Biochemist: What are we starting from, and how does it sit?

The target, a bacterial ferritin-like domain-containing protein: MKSRIFVKNLVQEIYRAHEAKKDIVLPGTQTSELPVEIIKHWLNFAVYYERTAVAFIGKWIKDYTQPDVIINFAHQIEDEANHYVWLRKHLASYGILPEDFTPPEEWRYLMEEYYPSLPTLVERLAAHNIASETGVLGFMEFNMNRFPPGIKETVAKVAKDELYHVTFGERLLIKYCITEELQEKARKATFEALDLMKKAREVFVSI

The starting nanobody: QVQLQESGGGLVQPGGSLRLSCAASGTSLFYGYLGWYRQAPGKERELVASIFGADDTEYAESVEGRFTISRDNVKNTLYLQMNSLKPEDTAMYYCRDEYRESWGQGTQVTVSS

The predicted pose of the binder on its target:
């Protein structure tokens, strides 16, 4: 299949999967303010996510010599590091240290084992940059107006950066996911990630 | 929860111009794969123009050279500039987010002498 058509179709399937799990949400309306304990809960997971993303993308980038892959992953590492710093500051305003957070096993496996273990560029881009980050983006956009103003401002900046990560992921996938074998690998990793993310979200909203 | 709202339709003489706008709400990020469609009376809905990524545009043969699709990511808005309008361009025009498979309500364009 032409890689452009493959990517278009894959991203449409990813959005269908996100829509199918839209009922796994925090209680209340899109405009109802979140309870402070839920804000703290979300900040703990968000800080954990951003720090671990720096780590696994840092592991990935050393595998490449292609200038376009290197520059985009380096840009993403800086963005995730900035997100960590911004969100950590908000967490600190509640008197909470990120070092005291122990992630649930579903999150630890996803962030510390599954993503780092992905072997190919096309699997890494499809699973994380596209499948995972569109889900994270959708969650933030759905809850945007439920955060206090200072945190909302940070969430808006994070969401903007995540869109750039999705966008370069699509572009690089179009360029490099050119064989049926690579397309099958990318597709398999996508649906593995979507399943793991669904489990992680179920745990997140249940605690 | 993408809400799409078209505007800019109306009645125009042949040879005139209109600019259609599609504003997205309920999402702060309007990206990826976007399109304008039209449906004339008694016809099936057809793609008029699409934009993928930054600059990958496609046009229906009947509108190429006359219509221009563009977007403004800061304003979260999709545009269709329609020049040299013809009576056969008369239709209800819809914007679509291709990834989310979301449609707007439509805006009527009528080109009559």
């Amino acid at each position: 299949m032409k890689s452009r058509i493959f990517v278009k179709n894959l991203v449409q399937e990813i959005y269908r999967a996100h829509e199918a799990k839209k009922d796994i949400v925090l209680p209340g309306t899109q405009t109802s303010e979140l309870p402070v304990e839920i804000i703290k809960h979300w900040l703990n997971f968000a800080v954990y996510y951003e720090r671990t993303a720096v780590a696994f993308i840092g592991k990935w980038i050393k595998d490449y010599t292609q200038p376009d892959v290197i520059i985009n992953f380096a840009h993403q590492i800086e963005d995730e590091a900035n997100h960590y710093v911004w969100l950590r500051k908000h967490l600190a305003s509640y008197g909470i240290l990120p070092e005291d957070f122990t992630p649930p096993e579903e999150w630890r496996y996803l962030m510390e084992e599954y993503y780092p273990s992905l072997p190919t560029l096309v699997e890494r881009l499809a699973a994380h940059n596209i499948a995972s980050e569109t889900g994270v983006l959708g969650f933030m956009e759905f809850n945007m107006n439920r955060f206090p103003p200072g945190i909302k401002e940070t969430v808006a900046k994070v969401a903007k950066d995540e869109l750039y990560h999705v966008t370069f992921g699509e572009r690089l996938l179009i360029k490099y996911c050119i064989t049926e074998e690579l397309q099958e690998k990318a597709r398999k990793a996508t649906f593995e990630a979507l399943d793991l993310m669904k489990k992680a979200r179920e745990v997140f909203v249940s605690i | 929860q993408v809400q799409l709202q078209e505007s800019g339709g109306g009645l125009v003489q042949p040879g005139g111009s209109l600019r259609l706008s599609c504003a997205a709400s309920g999402t702060s990020l309007f990206y990826g794969y976007l399109g304008w469609y039209r449906q004339a009376p008694g016809k099936e809905r057809e793609l008029v123009a699409s934009i993928f990524g930054a600059d990958d545009t496609e046009y229906a043969e009947s509108v190429e050279g006359r219509f221009t699709i563009s977007r403004d990511n800061v304003k979260n808005t999709l545009y269709l500039q329609m020049n040299s309008l013809k009576p056969e361009d008369t239709a209800m025009y819809y914007c679509r987010d291709e990834y989310r498979e979301s449609w707007g309500q439509g805006t009527q364009v009528t080109v009559s002498s």

Structural biologist: It lies across a largely helical surface. Numbering each chain sequentially, CDR1 reaches the target's Glu141, Leu163 and Lys8, CDR2 its Arg4 and Ile174, and CDR3 the stretch from Lys8 to Arg16, plus Glu170. Every structure and outcome here is computed, and none is measured.

Biochemist: In the first round, would the binder bind better or worse after mutating tyrosine 99 to valine? That CDR3 ring rests against the target's Lys8, Val11, Tyr15 and Glu170.

Structural biologist: Worse, the prediction says. No reliable pose emerges, perhaps because valine is too short to span those residues.

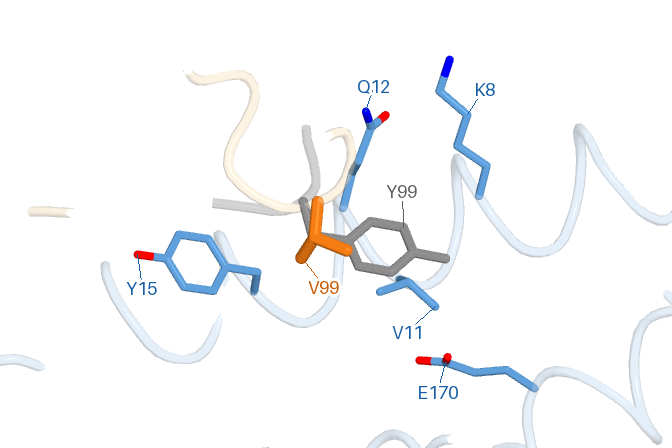
Tyrosine 99 to valine near Lys8, Val11, Tyr15 and Glu170, with the old side chain gray, the new one orange and target residues blue. The close-ups each come from a single predicted structure, whose polar contacts are dashed; only those that persist from model to model count as bonds in the text.

Biochemist: What would you expect from serine 28 to tyrosine? The serine hydrogen-bonds to the target's Glu141.

Structural biologist: Expect stronger binding, probably. The ring only grazes the target's Gln30, Glu141 and Phe142, but the binder's Thr27 gains a hydrogen bond to Glu141's backbone and contact with Met144, while its Arg100 forms a salt bridge with Glu141. The benefit may come through these neighbors. This becomes the baseline.

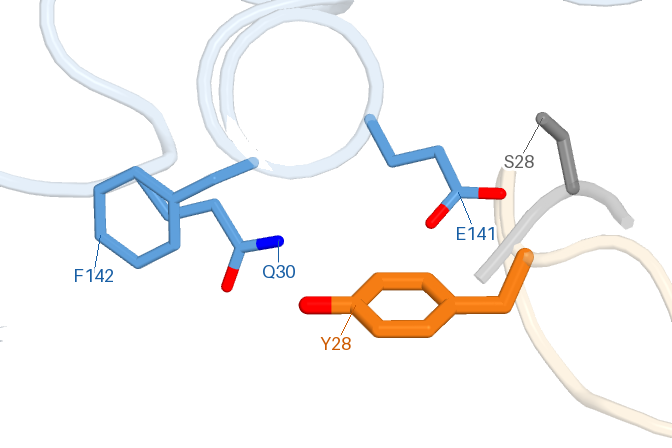
Serine 28 to tyrosine, with the target's Gln30, Glu141 and Phe142.

Biochemist: Would tyrosine 99 to proline make a stronger or weaker candidate? The ring now touches the target's Lys8, Val11, Gln12 and Tyr15.

Structural biologist: Much weaker, it seems from the model, with no dependable pose. Proline removes the ring and constrains the backbone, probably disturbing CDR3.

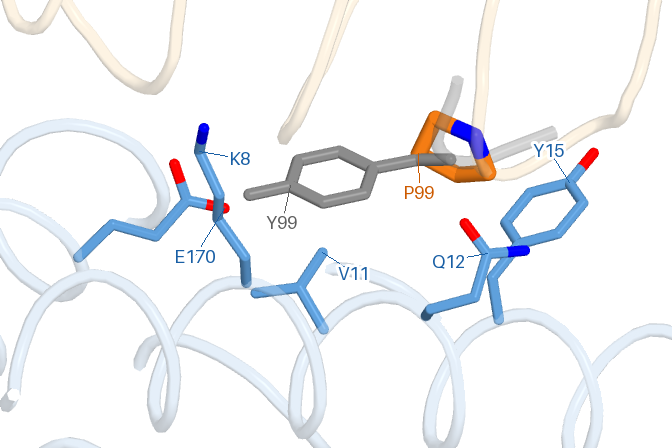
Tyrosine 99 to proline, with the target's Lys8, Val11, Gln12 and Tyr15.

Biochemist: Are glycine 32 to arginine and aspartate 55 to glutamate together likely to gain or lose affinity? The glycine brushes the target's Glu170, and the aspartate has no stable partner.

Structural biologist: They are predicted to lose it. Arg32 hydrogen-bonds to the target's Tyr15 and Glu55 stays unengaged, but the pose shifts. The binder's Thr27 and Leu29 lose their hydrogen bonds to Glu141, which may outweigh the new bond.

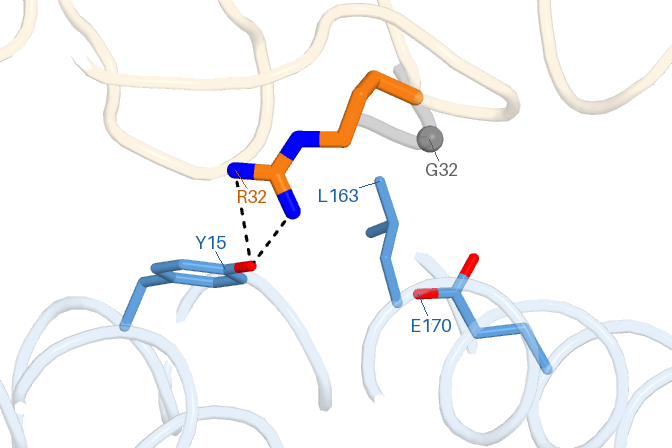
Glycine 32 to arginine, with the target's Tyr15, Leu163 and Glu170.

Biochemist: Will the target be bound less tightly after tyrosine 33 to arginine? That ring leans on the target's Lys8.

Structural biologist: Yes, far less tightly in the prediction, which finds no convincing pose. A positive charge beside lysine is plausibly a poor substitute for an aromatic surface.

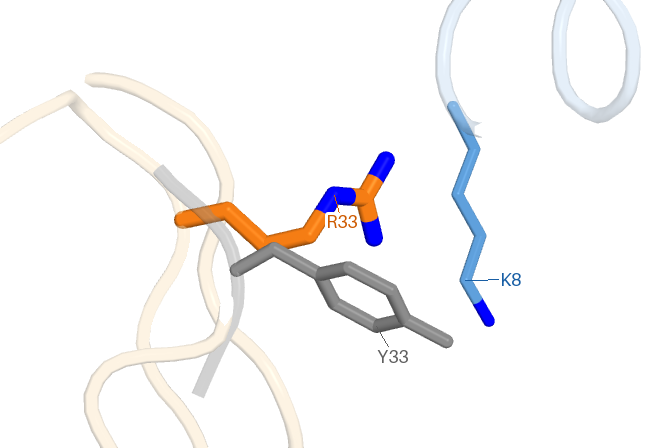
Tyrosine 33 to arginine, with the target's Lys8.

Biochemist: Better or worse after glycine 53 to leucine? This CDR2 glycine makes no lasting contact.

Structural biologist: Far better, as modelled. Leucine settles against the target's Glu170 and Arg171. Charged residues have hydrocarbon stems, and leucine probably covers these while filling empty space. It joins the baseline.

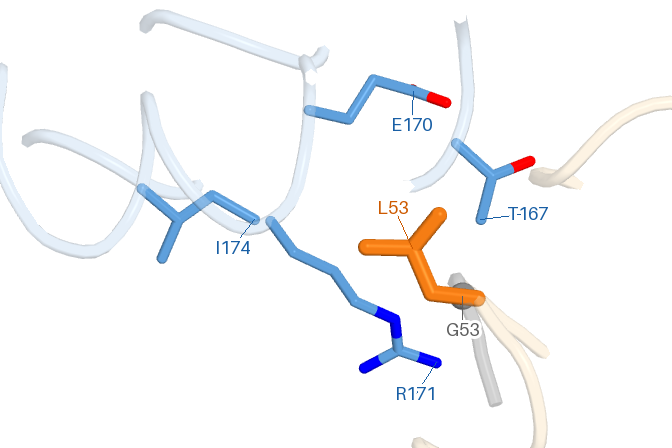
Glycine 53 to leucine, with the target's Thr167, Glu170, Arg171 and Ile174.

Biochemist: What would you expect from tyrosine 31 to isoleucine with alanine 54 to glycine? The tyrosine contacts the target's Val11, Tyr15, Leu163 and Val166 and hydrogen-bonds to Glu170. The alanine skims Arg171.

Structural biologist: The pair is predicted to bind more strongly. Ile31 keeps only Tyr15 and Leu163, and Gly54 has no steady partner, so contacts don't explain the gain. Neither mutation can take the credit alone, and both enter the baseline.

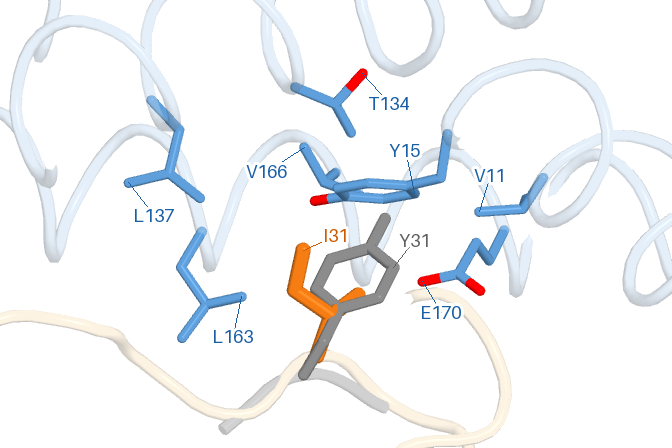
Tyrosine 31 to isoleucine, with the target's Val11, Tyr15, Leu163, Val166 and Glu170.

Biochemist: Is phenylalanine 52 to tryptophan a stronger or weaker candidate? The phenylalanine lies against the target's Arg4, Lys8 and Ile174.

Structural biologist: Weaker, as computed. Tryptophan adds the target's Val7, but the binder's Tyr99 loses its packing with Lys8 and Glu170, and its Leu29 leaves Leu163. The larger ring may unseat the other loops.

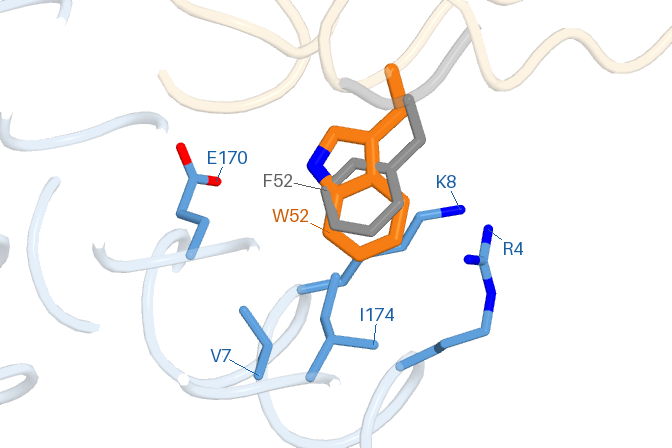
Phenylalanine 52 to tryptophan, with the target's Arg4, Val7, Lys8 and Ile174.

Biochemist: Assess leucine 29 to aspartate with tyrosine 99 to tryptophan. On the target, the leucine touches Ala159, Lys160 and Leu163, and its backbone bonds to Glu141. The tyrosine now hydrogen-bonds to Glu170, besides its packing.

Structural biologist: That variant is expected to lose much affinity, and no trustworthy pose appears. Aspartate brings charge to a greasy patch, and tryptophan is bulkier and lacks the hydroxyl. Either could be responsible.

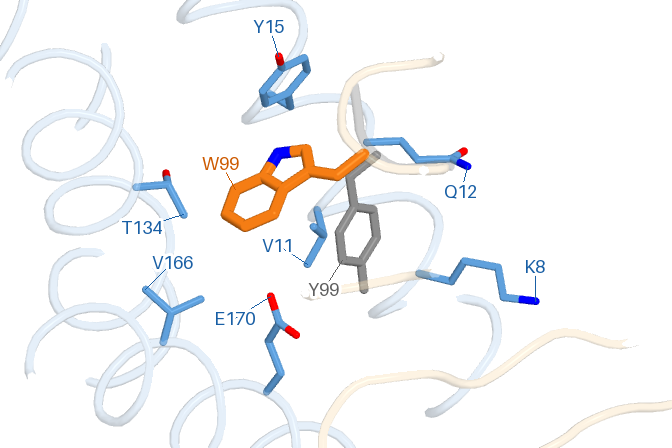
Tyrosine 99 to tryptophan, with the target's Lys8, Val11, Tyr15 and Glu170.

Biochemist: Will binding be less tight after phenylalanine 30 to asparagine? The ring hardly reaches the target's Leu163.

Structural biologist: Yes, by prediction. Asparagine finds no partner, the binder's Leu29 loses Ala159 and Leu163, and its Ile31 loses Tyr15. The ring may help shape CDR1.

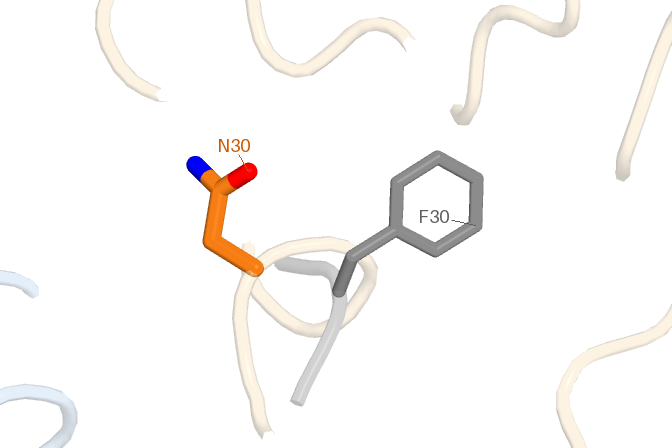
Phenylalanine 30 to asparagine, with no target residue close enough to draw.

Biochemist: Better or worse after leucine 29 to isoleucine and isoleucine 31 to tryptophan? Both touch the target's Leu163, with Leu29 also on Ala159 and Lys160, and Ile31 on Tyr15.

Structural biologist: Worse, apparently, in the model. Trp31 adds the target's Val11 and Thr134, but Ile29 retains only its backbone bond to Glu141. Earlier branching at 29 or extra bulk at 31 could spoil the fit.

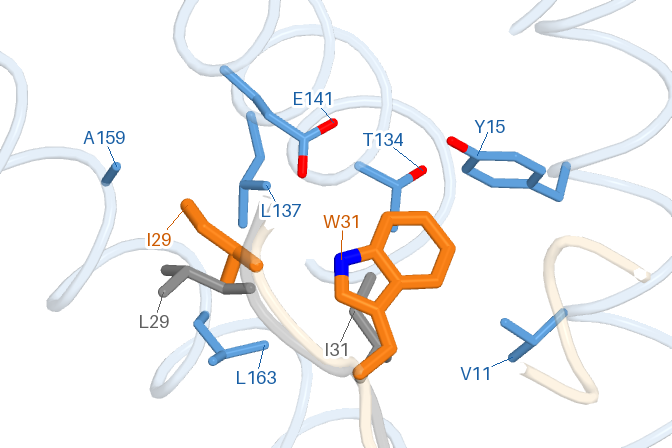
Leucine 29 to isoleucine and isoleucine 31 to tryptophan, with the target's Val11, Tyr15, Thr134, Glu141 and Leu163.

Biochemist: What about threonine 27 to leucine with tyrosine 33 to proline? The threonine bonds to the target's Glu141 backbone and touches Met144, while the tyrosine rests on Lys8.

Structural biologist: Expect much weaker binding. Leu27 keeps Met144 but cannot supply threonine's hydroxyl, and Pro33 trades Lys8 for Val11. The binder's Tyr28 and Leu29 also lose packing, suggesting that the pair unsettles CDR1.

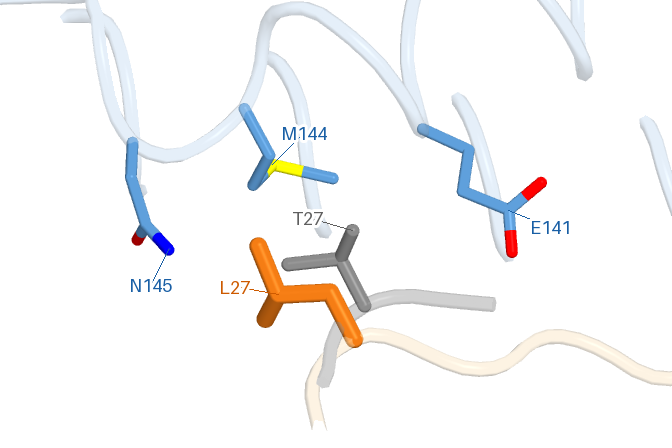
Threonine 27 to leucine, with the target's Glu141, Met144 and Asn145.

Biochemist: Stronger or weaker with glutamate 101 to serine? The glutamate touches the target's Gln12 and forms a salt bridge with Arg16.

Structural biologist: Predicted to be weaker. Serine holds neither partner, presumably being too short and uncharged.

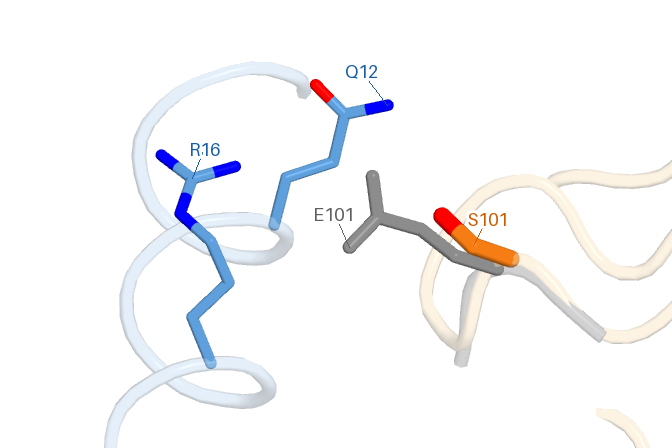
Glutamate 101 to serine, with the target's Gln12 and Arg16.

Biochemist: Assess phenylalanine 30 to isoleucine, replacing the ring that brushes the target's Leu163.

Structural biologist: Likely to lose affinity, according to the prediction. Isoleucine brushes it too, but the binder's Tyr28 slips off Glu141 and its Leu29 off Leu163. Taken with asparagine, this suggests the loop needs the ring's shape as well as its hydrophobicity.

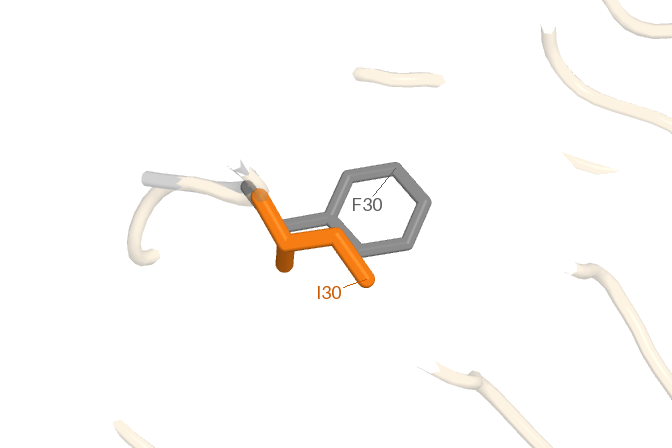
Phenylalanine 30 to isoleucine, with no target residue near enough to show.

Biochemist: Will binding be less tight after leucine 53 to isoleucine and tyrosine 99 to phenylalanine? Both touch the target's Glu170. The tyrosine hydrogen-bonds to it, and the leucine's backbone to Arg171.

Structural biologist: Yes, much less tight, as computed. Ile53 adds the target's Ile174 but drops the backbone bond, and Phe99 loses Glu170 altogether. Both missing bonds are suspects.

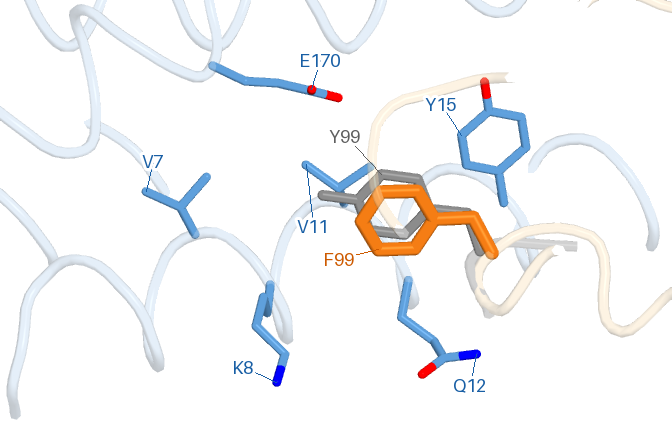
Tyrosine 99 to phenylalanine, with the target's Lys8, Val11, Tyr15 and Glu170.

Biochemist: And tyrosine 99 to phenylalanine alone, removing the hydroxyl that meets the target's Glu170: better or worse?

Structural biologist: Far worse in the prediction. The ring keeps Lys8, Val11, Gln12 and Tyr15, and the backbone bonds to Gln12, but Glu170 is lost. The hydroxyl therefore appears important, and every replacement tried here lacks it.

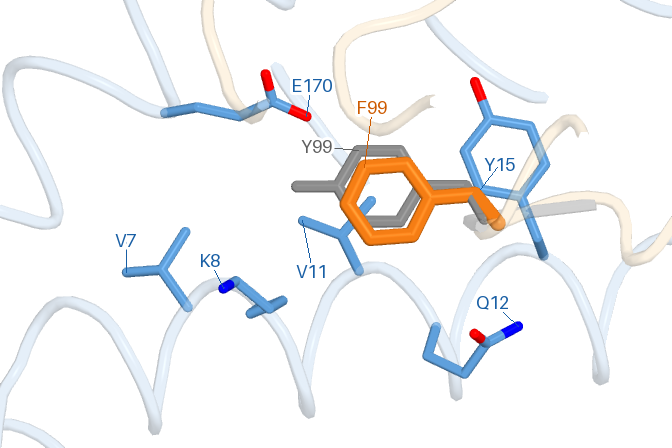
Tyrosine 99 to phenylalanine alone, with the target's Val11, Gln12, Tyr15 and Glu170.

Biochemist: Which design comes out best?

Structural biologist: The baseline carrying serine 28 to tyrosine, tyrosine 31 to isoleucine, glycine 53 to leucine and alanine 54 to glycine. It is predicted to bind far better than the start, with a confidently modelled interface.

Its sequence: QVQLQESGGGLVQPGGSLRLSCAASGTYLFIGYLGWYRQAPGKERELVASIFLGDDTEYAESVEGRFTISRDNVKNTLYLQMNSLKPEDTAMYYCRDEYRESWGQGTQVTVSS

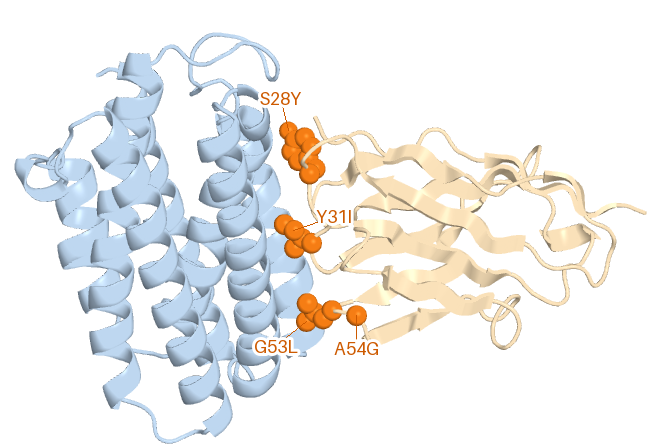
The final complex, with the target pale blue, the binder pale orange and side chains that differ from the start as orange spheres.

Biochemist: So what does this target want from a binder?

Structural biologist: The predictions favor tyrosine at binder position 99, its ring on the target's Lys8-to-Tyr15 stretch and its hydroxyl at Glu170, and leucine at 53 against Glu170 and Arg171. They favor Tyr33 and Phe52 beside the target's Lys8, Leu29 and Ile31 on its Leu163, and Thr27 and Tyr28 at its Glu141, with Phe30 probably supporting that loop. Opposite charges complete the interface: the binder's Glu101, Asp56 and Arg100 meet Arg16, Arg4 and Glu141 respectively, though only Glu101 is probed by mutation.

They disfavor replacing Tyr99 or Phe30, putting positive charge at 33, and enlarging the ring at 52. An added contact seems to be a poor trade when it costs the other loops theirs.